Biochemist: The site on this cyclic nucleotide-binding domain-containing protein mixes aromatic and aliphatic side chains with charged groups and loop backbone. How does a helical minibinder cover the greasy parts without stranding polar groups away from water?

The target sequence is MGYEAINLIDKFARIDAQWSPRVVAEMNDVQFKLAKIEGEFIWHRHDDTDEVFIVIEGRLVLEFRDGRVELGSGEMFVVPRGVEHRPIADGECRIMLVEPRGVVNTGDAGGDRTAPNDLWV

The starting binder is SEKMKKLAKRAGMLSFLLAKIDDEAYEAAFRLLAVIVNKESKEELKEAARELYEALKEFIEKYNVEKDPDIYEFIQESLEMIEEVIES

Structure prediction before any mutation:
Amino acid sequence: MGYEAINLIDKFARIDAQWSPRVVAEMNDVQFKLAKIEGEFIWHRHDDTDEVFIVIEGRLVLEFRDGRVELGSGEMFVVPRGVEHRPIADGECRIMLVEPRGVVNTGDAGGDRTAPNDLWV
Amino acid sequence: SEKMKKLAKRAGMLSFLLAKIDDEAYEAAFRLLAVIVNKESKEELKEAARELYEALKEFIEKYNVEKDPDIYEFIQESLEMIEEVIES
């Protein structure tokens, strides 16, 4: 039985666009995605799901309406569902996102469920 | 070009925002990003831009996006950038 590690450095090298999350692994209904991000994002929230930010390389600020958390390499934070936040990266930051698969079209036969609607790398 | 880099970044940010909200708008944003990154034809770029434009207009109506000023402004700015591509 063969076991192979997923090398995140190799995976980041294949990501050629910023703000374009790429799935590298799944566990049950949870996806592990890599992204390169830079600059200020907009205020937003996810009402139904928690979202994990893990900084692989760089520095990330997660702004909240009532505070902020700064993350460097090797640090992580879980944004609870319903909490408005804004990611800010001063320089390119390499992150991992951990969150449920976005399967909003579950239940219908065939259709969108069979088409790839997420990017693997 | 700098114009295409800005458009690609915007398309990525749209797909990043929409991934958990609306499949059709997400897929349209992702398709525009893919067309830019893969350096496909100008005809394909315009077609992807038109599709995203229409998907964002529908998204605004479907979710009453006007009630969220931050998202609404971001979508309106995006529509302006995309419209320039369609008309070029």

Structural biologist: We can take that candidate by candidate, comparing each with the reference, the best design so far. All structures and binding effects here are model predictions, not experimental findings.

Biochemist: Do the binder changes F16G and K20E confer improved recognition of the target?

Structural biologist: No, predicted recognition is far worse, with no reliable pose. In the reference, F16 on the first helix rests against target W19, P21, F41 and L97, while loop residue K20 lies against target H46 and E99 and hydrogen-bonds to the P100 backbone. Glycine removes the ring and glutamate may repel E99, so either could be responsible.

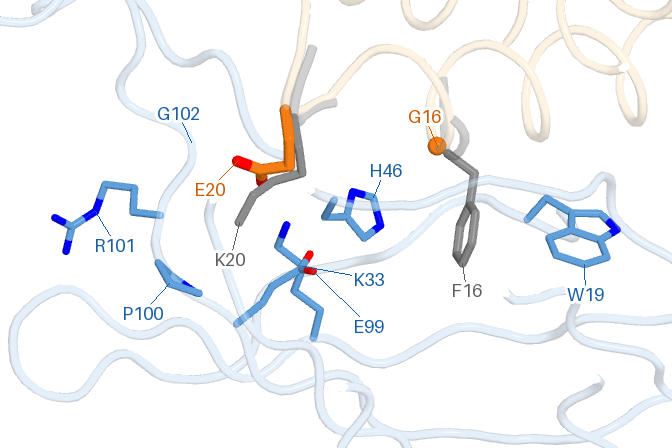
F16G and K20E are overlaid on the reference pose near target W19, H46 and E99, with old side chains gray, new ones orange and target residues blue. Each close-up shows one of several predicted models, with close polar atoms joined by dashes; the text follows the consensus of the predictions, so the two can differ.

Biochemist: What happens to binding when the binder carries G12L, E27H and V37R?

Structural biologist: Predicted binding deteriorates sharply, and the model finds no dependable placement. The original residues only graze the target: G12 at Q18 and W19, E27 at N117, and V37 at D16 and A17. Larger replacements may not fit, but none is tested alone.

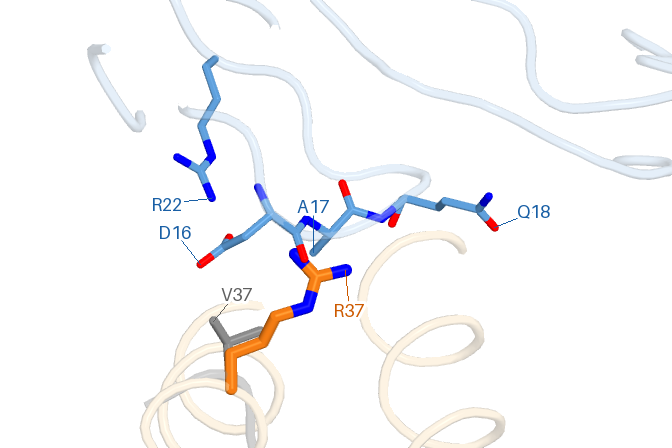
V37R is overlaid on the reference pose beside target D16, A17, Q18 and R22.

Biochemist: Is G12I with K20L affinity-enhancing, affinity-reducing or neutral?

Structural biologist: Strongly affinity-reducing in the prediction, with no convincing pose. Isoleucine adds branched bulk where glycine skims target W19, and leucine's side chain cannot make lysine's hydrogen bond to the target backbone. Both are plausible causes.

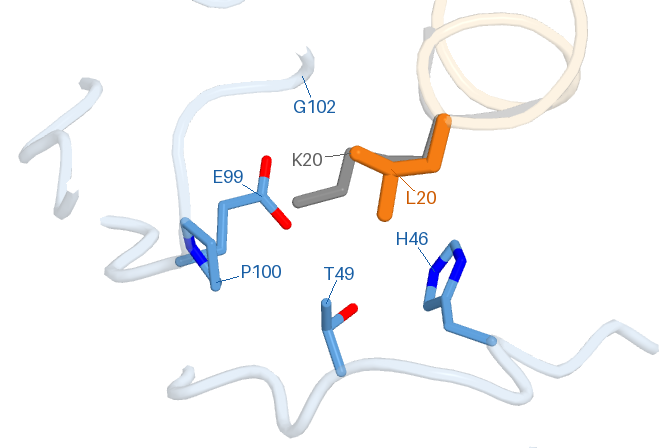
K20L is overlaid on the reference pose near target H46, E99 and P100.

Biochemist: Does D70M improve recognition?

Structural biologist: No, computed recognition falls steeply and the pose becomes uncertain. D70, on the fourth helix, sits against target W43 and forms a salt bridge with R65, although target E84 is close. The charge pair apparently matters more than any repulsion from E84.

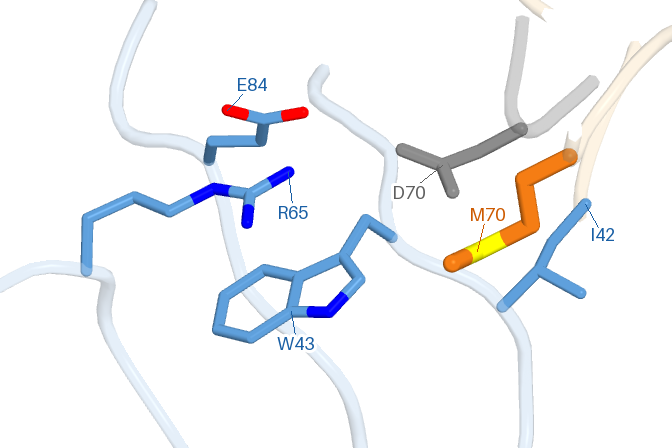
D70M is shown with target I42, W43, R65 and E84.

Biochemist: What happens to binding with L17V?

Structural biologist: It is predicted to weaken. Leucine reaches from the first helix to target F41, I42 and H44, whereas the shorter valine keeps only I42. The binder shifts, gaining contacts at target D118 and L119 but losing the hydrogen bond from its Y26 to the target's N117 backbone. Reach seems to matter here.

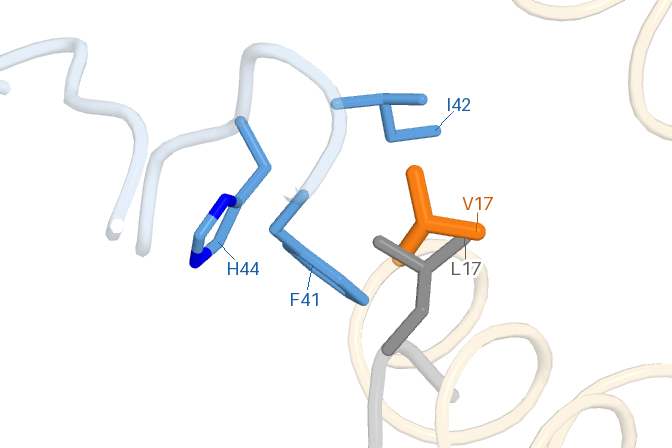
L17V is shown with target F41, I42 and H44.

Biochemist: How would you classify F16M?

Structural biologist: Neutral, as modelled, so the reference stays. Methionine keeps target W19, P21 and F41 but loses L97. As the pose shifts, binder Y26 trades its hydrogen bond to target N117 for one to D118, and binder K20 and L33 gain packing. A flexible hydrophobe seems an adequate substitute for the ring.

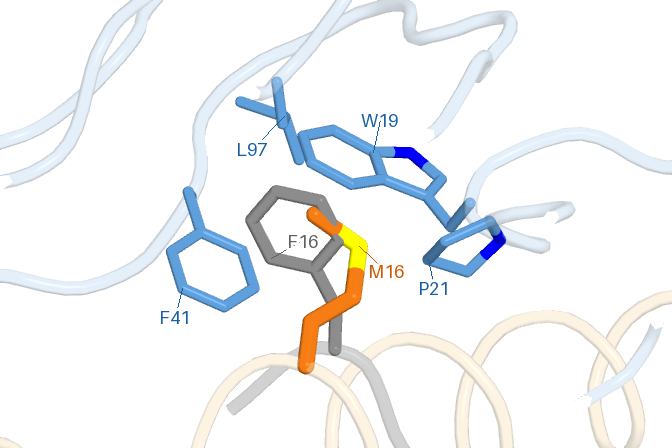
F16M is shown with target W19, P21, F41 and L97.

Biochemist: Do S15Q and F74V improve recognition?

Structural biologist: No, the prediction is much poorer and offers no trustworthy pose. S15 only brushes target W19, while F74 on the fourth helix covers target I42. Glutamine could crowd the first spot, or valine could fall short of the second.

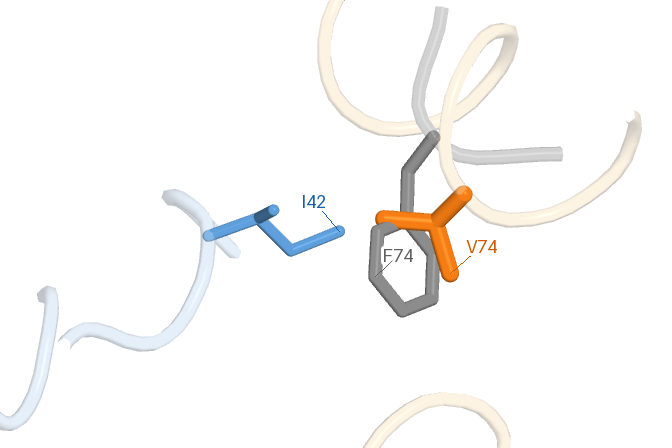
F74V is shown beside target I42.

Biochemist: What happens to binding with G12D, F16L and I71A?

Structural biologist: Expected binding drops heavily, without a settled pose. Aspartate brings charge near target W19, leucine reshapes the hydrophobic contact at binder position 16, and alanine shortens a side chain that skims target I42 and W43. Their effects cannot be separated.

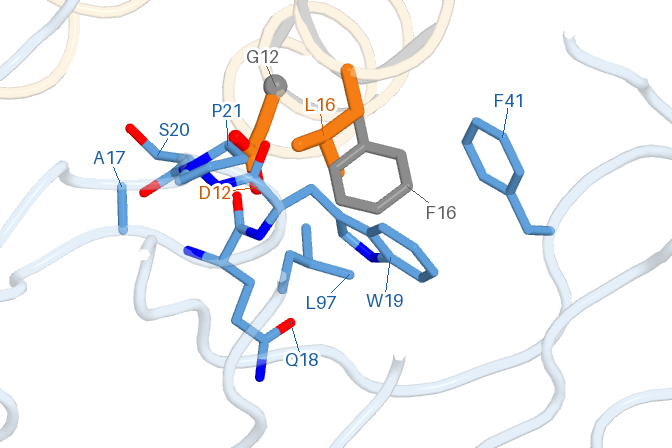
G12D and F16L are overlaid on the reference pose near target Q18, W19, P21 and F41.

Biochemist: How would you classify M13K with F74S?

Structural biologist: Strongly affinity-reducing, the model suggests, and it cannot place the binder reliably. M13 lies against target W19 and F41, and F74 against target I42. Both changes put polar groups into greasy contacts, where shedding water is likely to be costly.

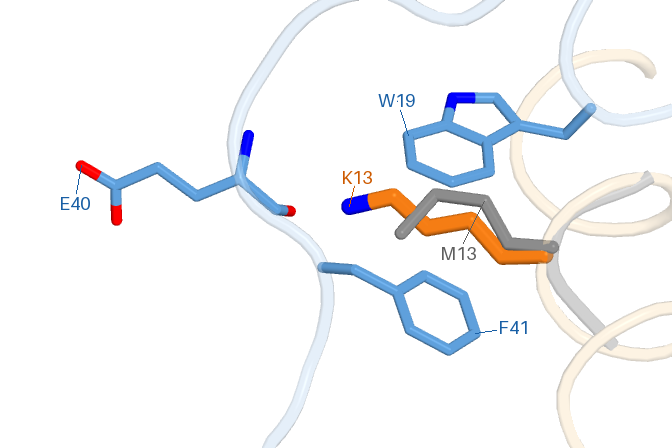
M13K is overlaid on the reference pose near target W19, E40 and F41.

Biochemist: Do G12F and D23H improve recognition?

Structural biologist: No, modelled recognition is far worse, with no credible pose. Binder D23 has only a glancing contact with target V104 and N105. Every candidate so far that enlarges G12 fares badly, which suggests little room beside target W19, though each carries other changes too.

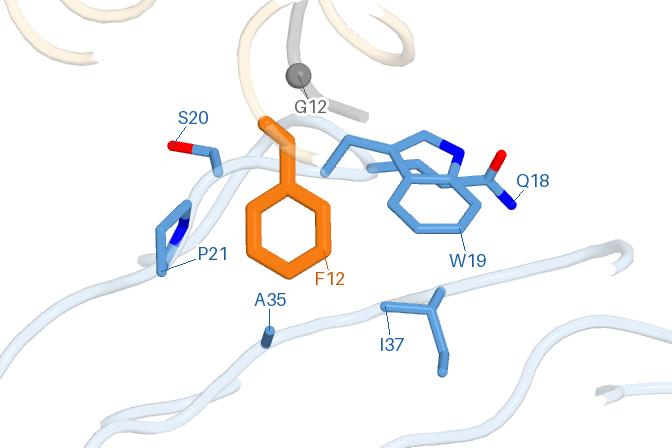
G12F is shown with target Q18, W19, S20 and P21.

Biochemist: What happens to binding with F30A?

Structural biologist: It is predicted to improve, and this becomes the reference. F30, on the second helix, leans on target L119, which alanine scarcely reaches, but binder L33 now meets target A17. Removing the ring may let the helix settle more comfortably.

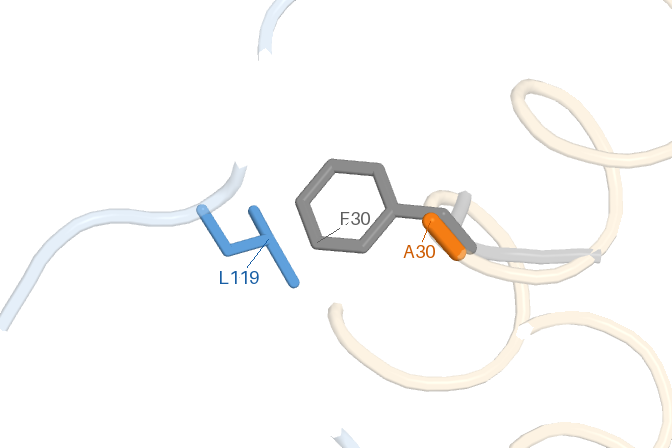
F30A is shown beside target L119.

Biochemist: How would you classify L17N with D70S?

Structural biologist: Strongly affinity-reducing, by prediction. Asparagine loses target H44 and puts an amide against F41 and I42, while serine gives up the R65 salt bridge. Binder K20 also loses contact with target E99. Binder D68 picks up R65, but that and some new packing apparently cannot compensate.

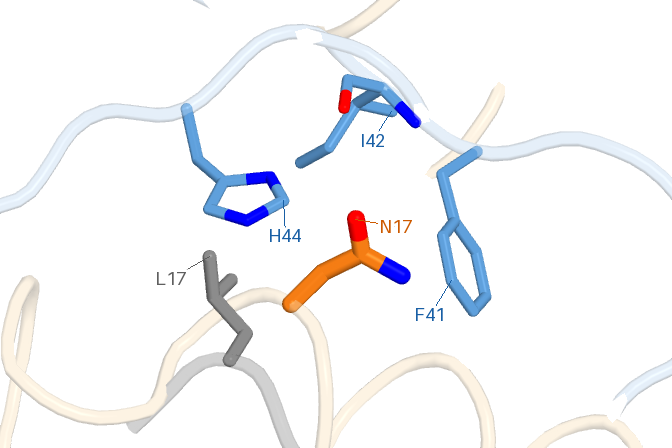
L17N is shown with target F41, I42 and H44.

Biochemist: Does L17Y improve recognition?

Structural biologist: No, predicted recognition is about level, so leucine stays. Tyrosine meets the same target residues, F41, I42 and H44. Taken with the valine result, this suggests that spanning the patch matters more than having a ring.

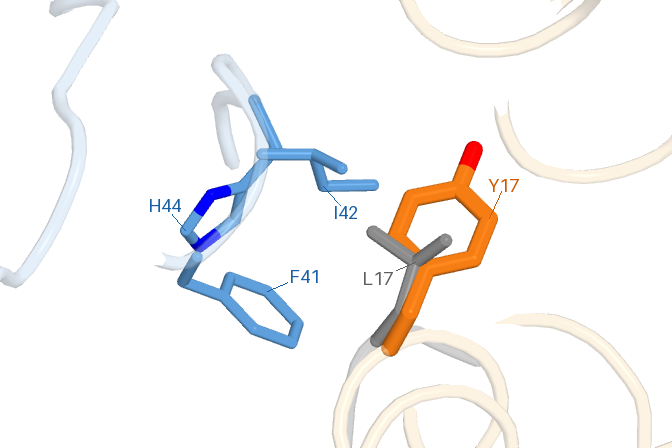
L17Y is shown with target F41, I42 and H44.

Biochemist: What happens to binding with S15T and E27A?

Structural biologist: Computed binding improves, and both join F30A in the reference. Threonine extends a light touch on target W19 to S20 and P21. Alanine rests against target N117, which glutamate only grazed. A snugger fit at either spot could explain the gain.

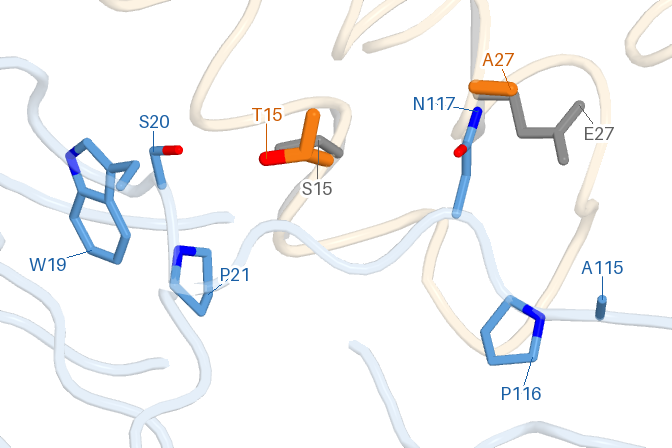
S15T and E27A are shown with target W19, S20, P21, P116 and N117.

Biochemist: How would you classify A8K, K20H and D23G together?

Structural biologist: Affinity-enhancing in the model, and all three are carried forward. Unlike A8, K8 engages the target, hydrogen-bonding to the D16 backbone and lying against A17. Binder position 20, by now touching only target E99, adds G102 and recovers the P100 backbone hydrogen bond with histidine. G23 comes just within reach of target V103 and N105. Elsewhere, binder A19 forms a backbone-to-backbone hydrogen bond with target V103, and binder A30 meets target L119. Closer contact with the target's loops may explain the gain, but no single change can take the credit.

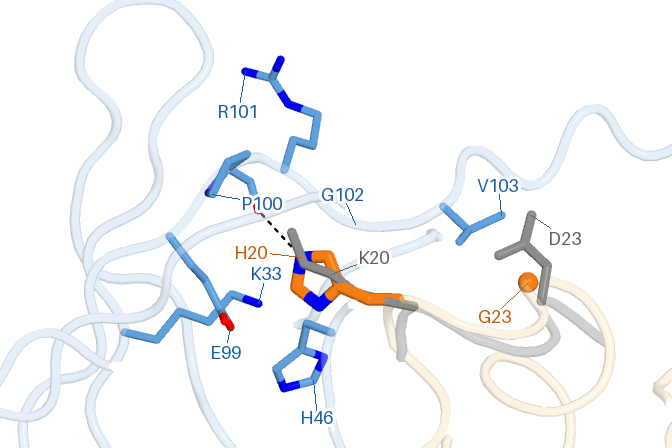
K20H and D23G are shown with target E99, P100, G102 and V103.

Biochemist: Does A19P improve recognition?

Structural biologist: No, it is predicted to be essentially unaffected, and alanine stays. Proline, at the end of the first helix, keeps the backbone bond to target V103, as it still has a carbonyl to offer. An added backbone hydrogen bond to target N117 brings no evident benefit.

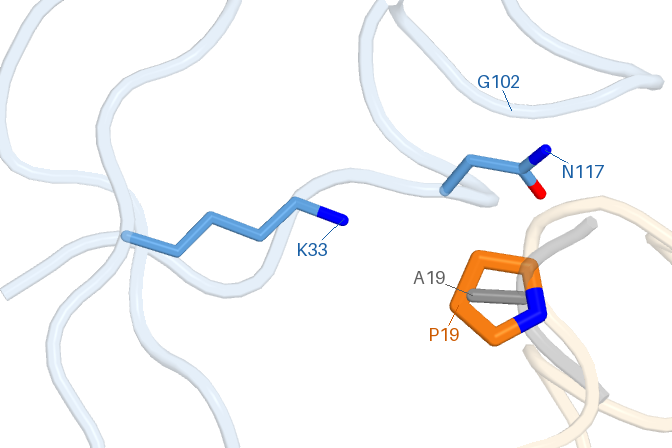
A19P is shown with target K33, G102 and N117.

Biochemist: What happens to binding with K9R and A19P together?

Structural biologist: Modelled binding stays about level, so neither is kept. On the first helix, arginine preserves lysine's hydrogen bond to the target's E38 backbone but loses the packing on W19. Proline again holds target V103.

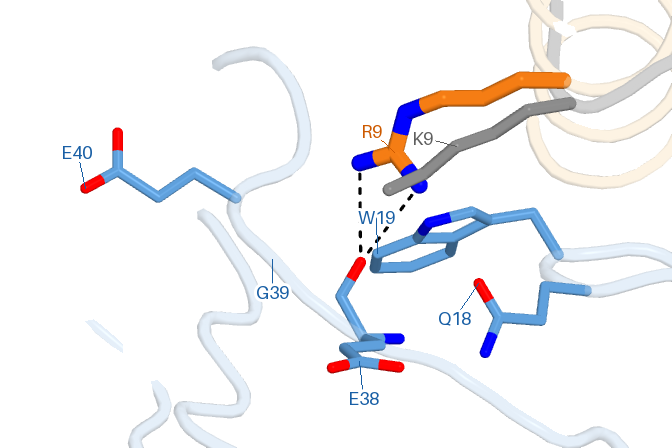
K9R is shown with target W19, E38 and E40.

Biochemist: How would you classify R10A?

Structural biologist: Strongly affinity-reducing, according to the prediction. Neither residue makes steady contact with the target, so the contacts do not explain it. The arginine might support the binder's own fold, but that is conjecture.

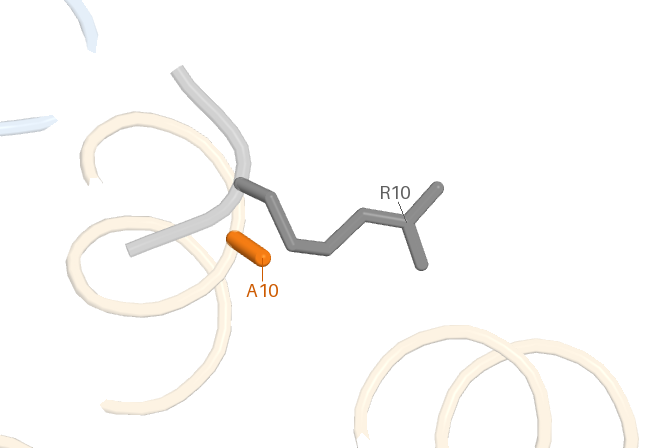
R10A is shown with no target residue close enough to draw.

Biochemist: Does K9R alone improve recognition?

Structural biologist: No, expected recognition is much the same, and lysine stays. Arginine here keeps both the packing on target W19 and the E38 backbone hydrogen bond. Either long, basic side chain seems to serve.

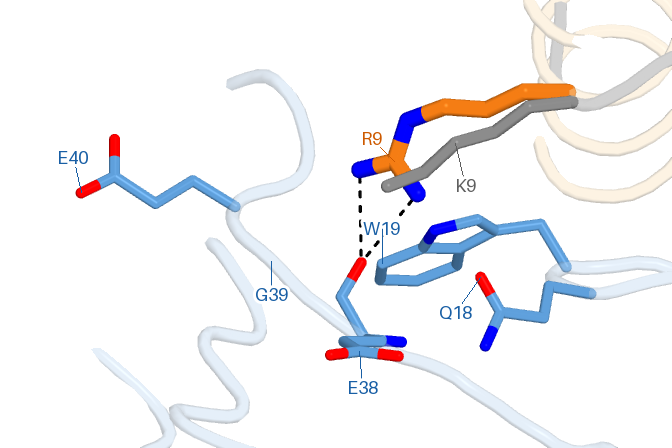
K9R is shown with target Q18, W19 and E38.

Biochemist: Which design is best overall?

Structural biologist: The one carrying A8K, S15T, K20H, D23G, E27A and F30A. It is predicted to bind far better than the start, with a confidently modelled interface.

Its sequence is SEKMKKLKKRAGMLTFLLAHIDGEAYAAAARLLAVIVNKESKEELKEAARELYEALKEFIEKYNVEKDPDIYEFIQESLEMIEEVIES

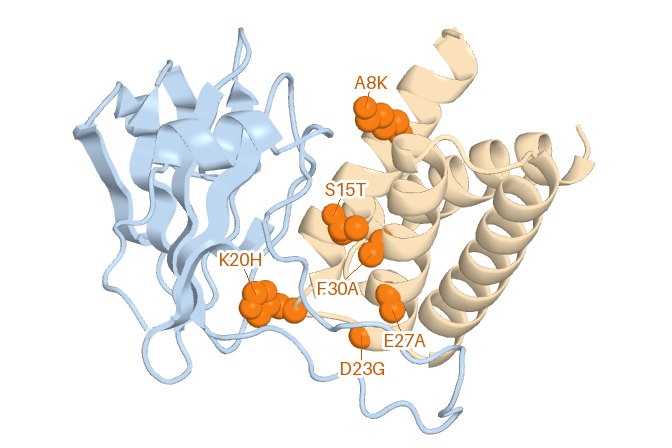
The whole final complex has the target in pale blue, the binder in pale orange and side chains that differ from the start as orange spheres.

Biochemist: So what does this target want from a binder?

Structural biologist: The predictions favor a hydrophobic face on the first helix: M13 and F16 against target W19 and F41, and L17 spanning target F41, I42 and H44. Methionine is tolerated at position 16 and tyrosine at 17. On the fourth helix, F74 covers target I42 and an acidic D70 pairs with target R65.

Around that core, the favored design hydrogen-bonds to the target's backbone: binder K8 to D16, K9 to E38, A19 to V103, H20 to P100 and Y26 to L119. Alanine is preferred to phenylalanine at binder position 30, and the small residues T15, G23 and A27 appear in improved combinations.

The predictions argue against shortening L17 to valine, replacing D70 with methionine or trimming R10 to alanine. Less certainly, since these changes never come alone, they discourage enlarging G12, shrinking F74, putting glutamate or leucine at position 20, and bringing polar groups into the hydrophobic face.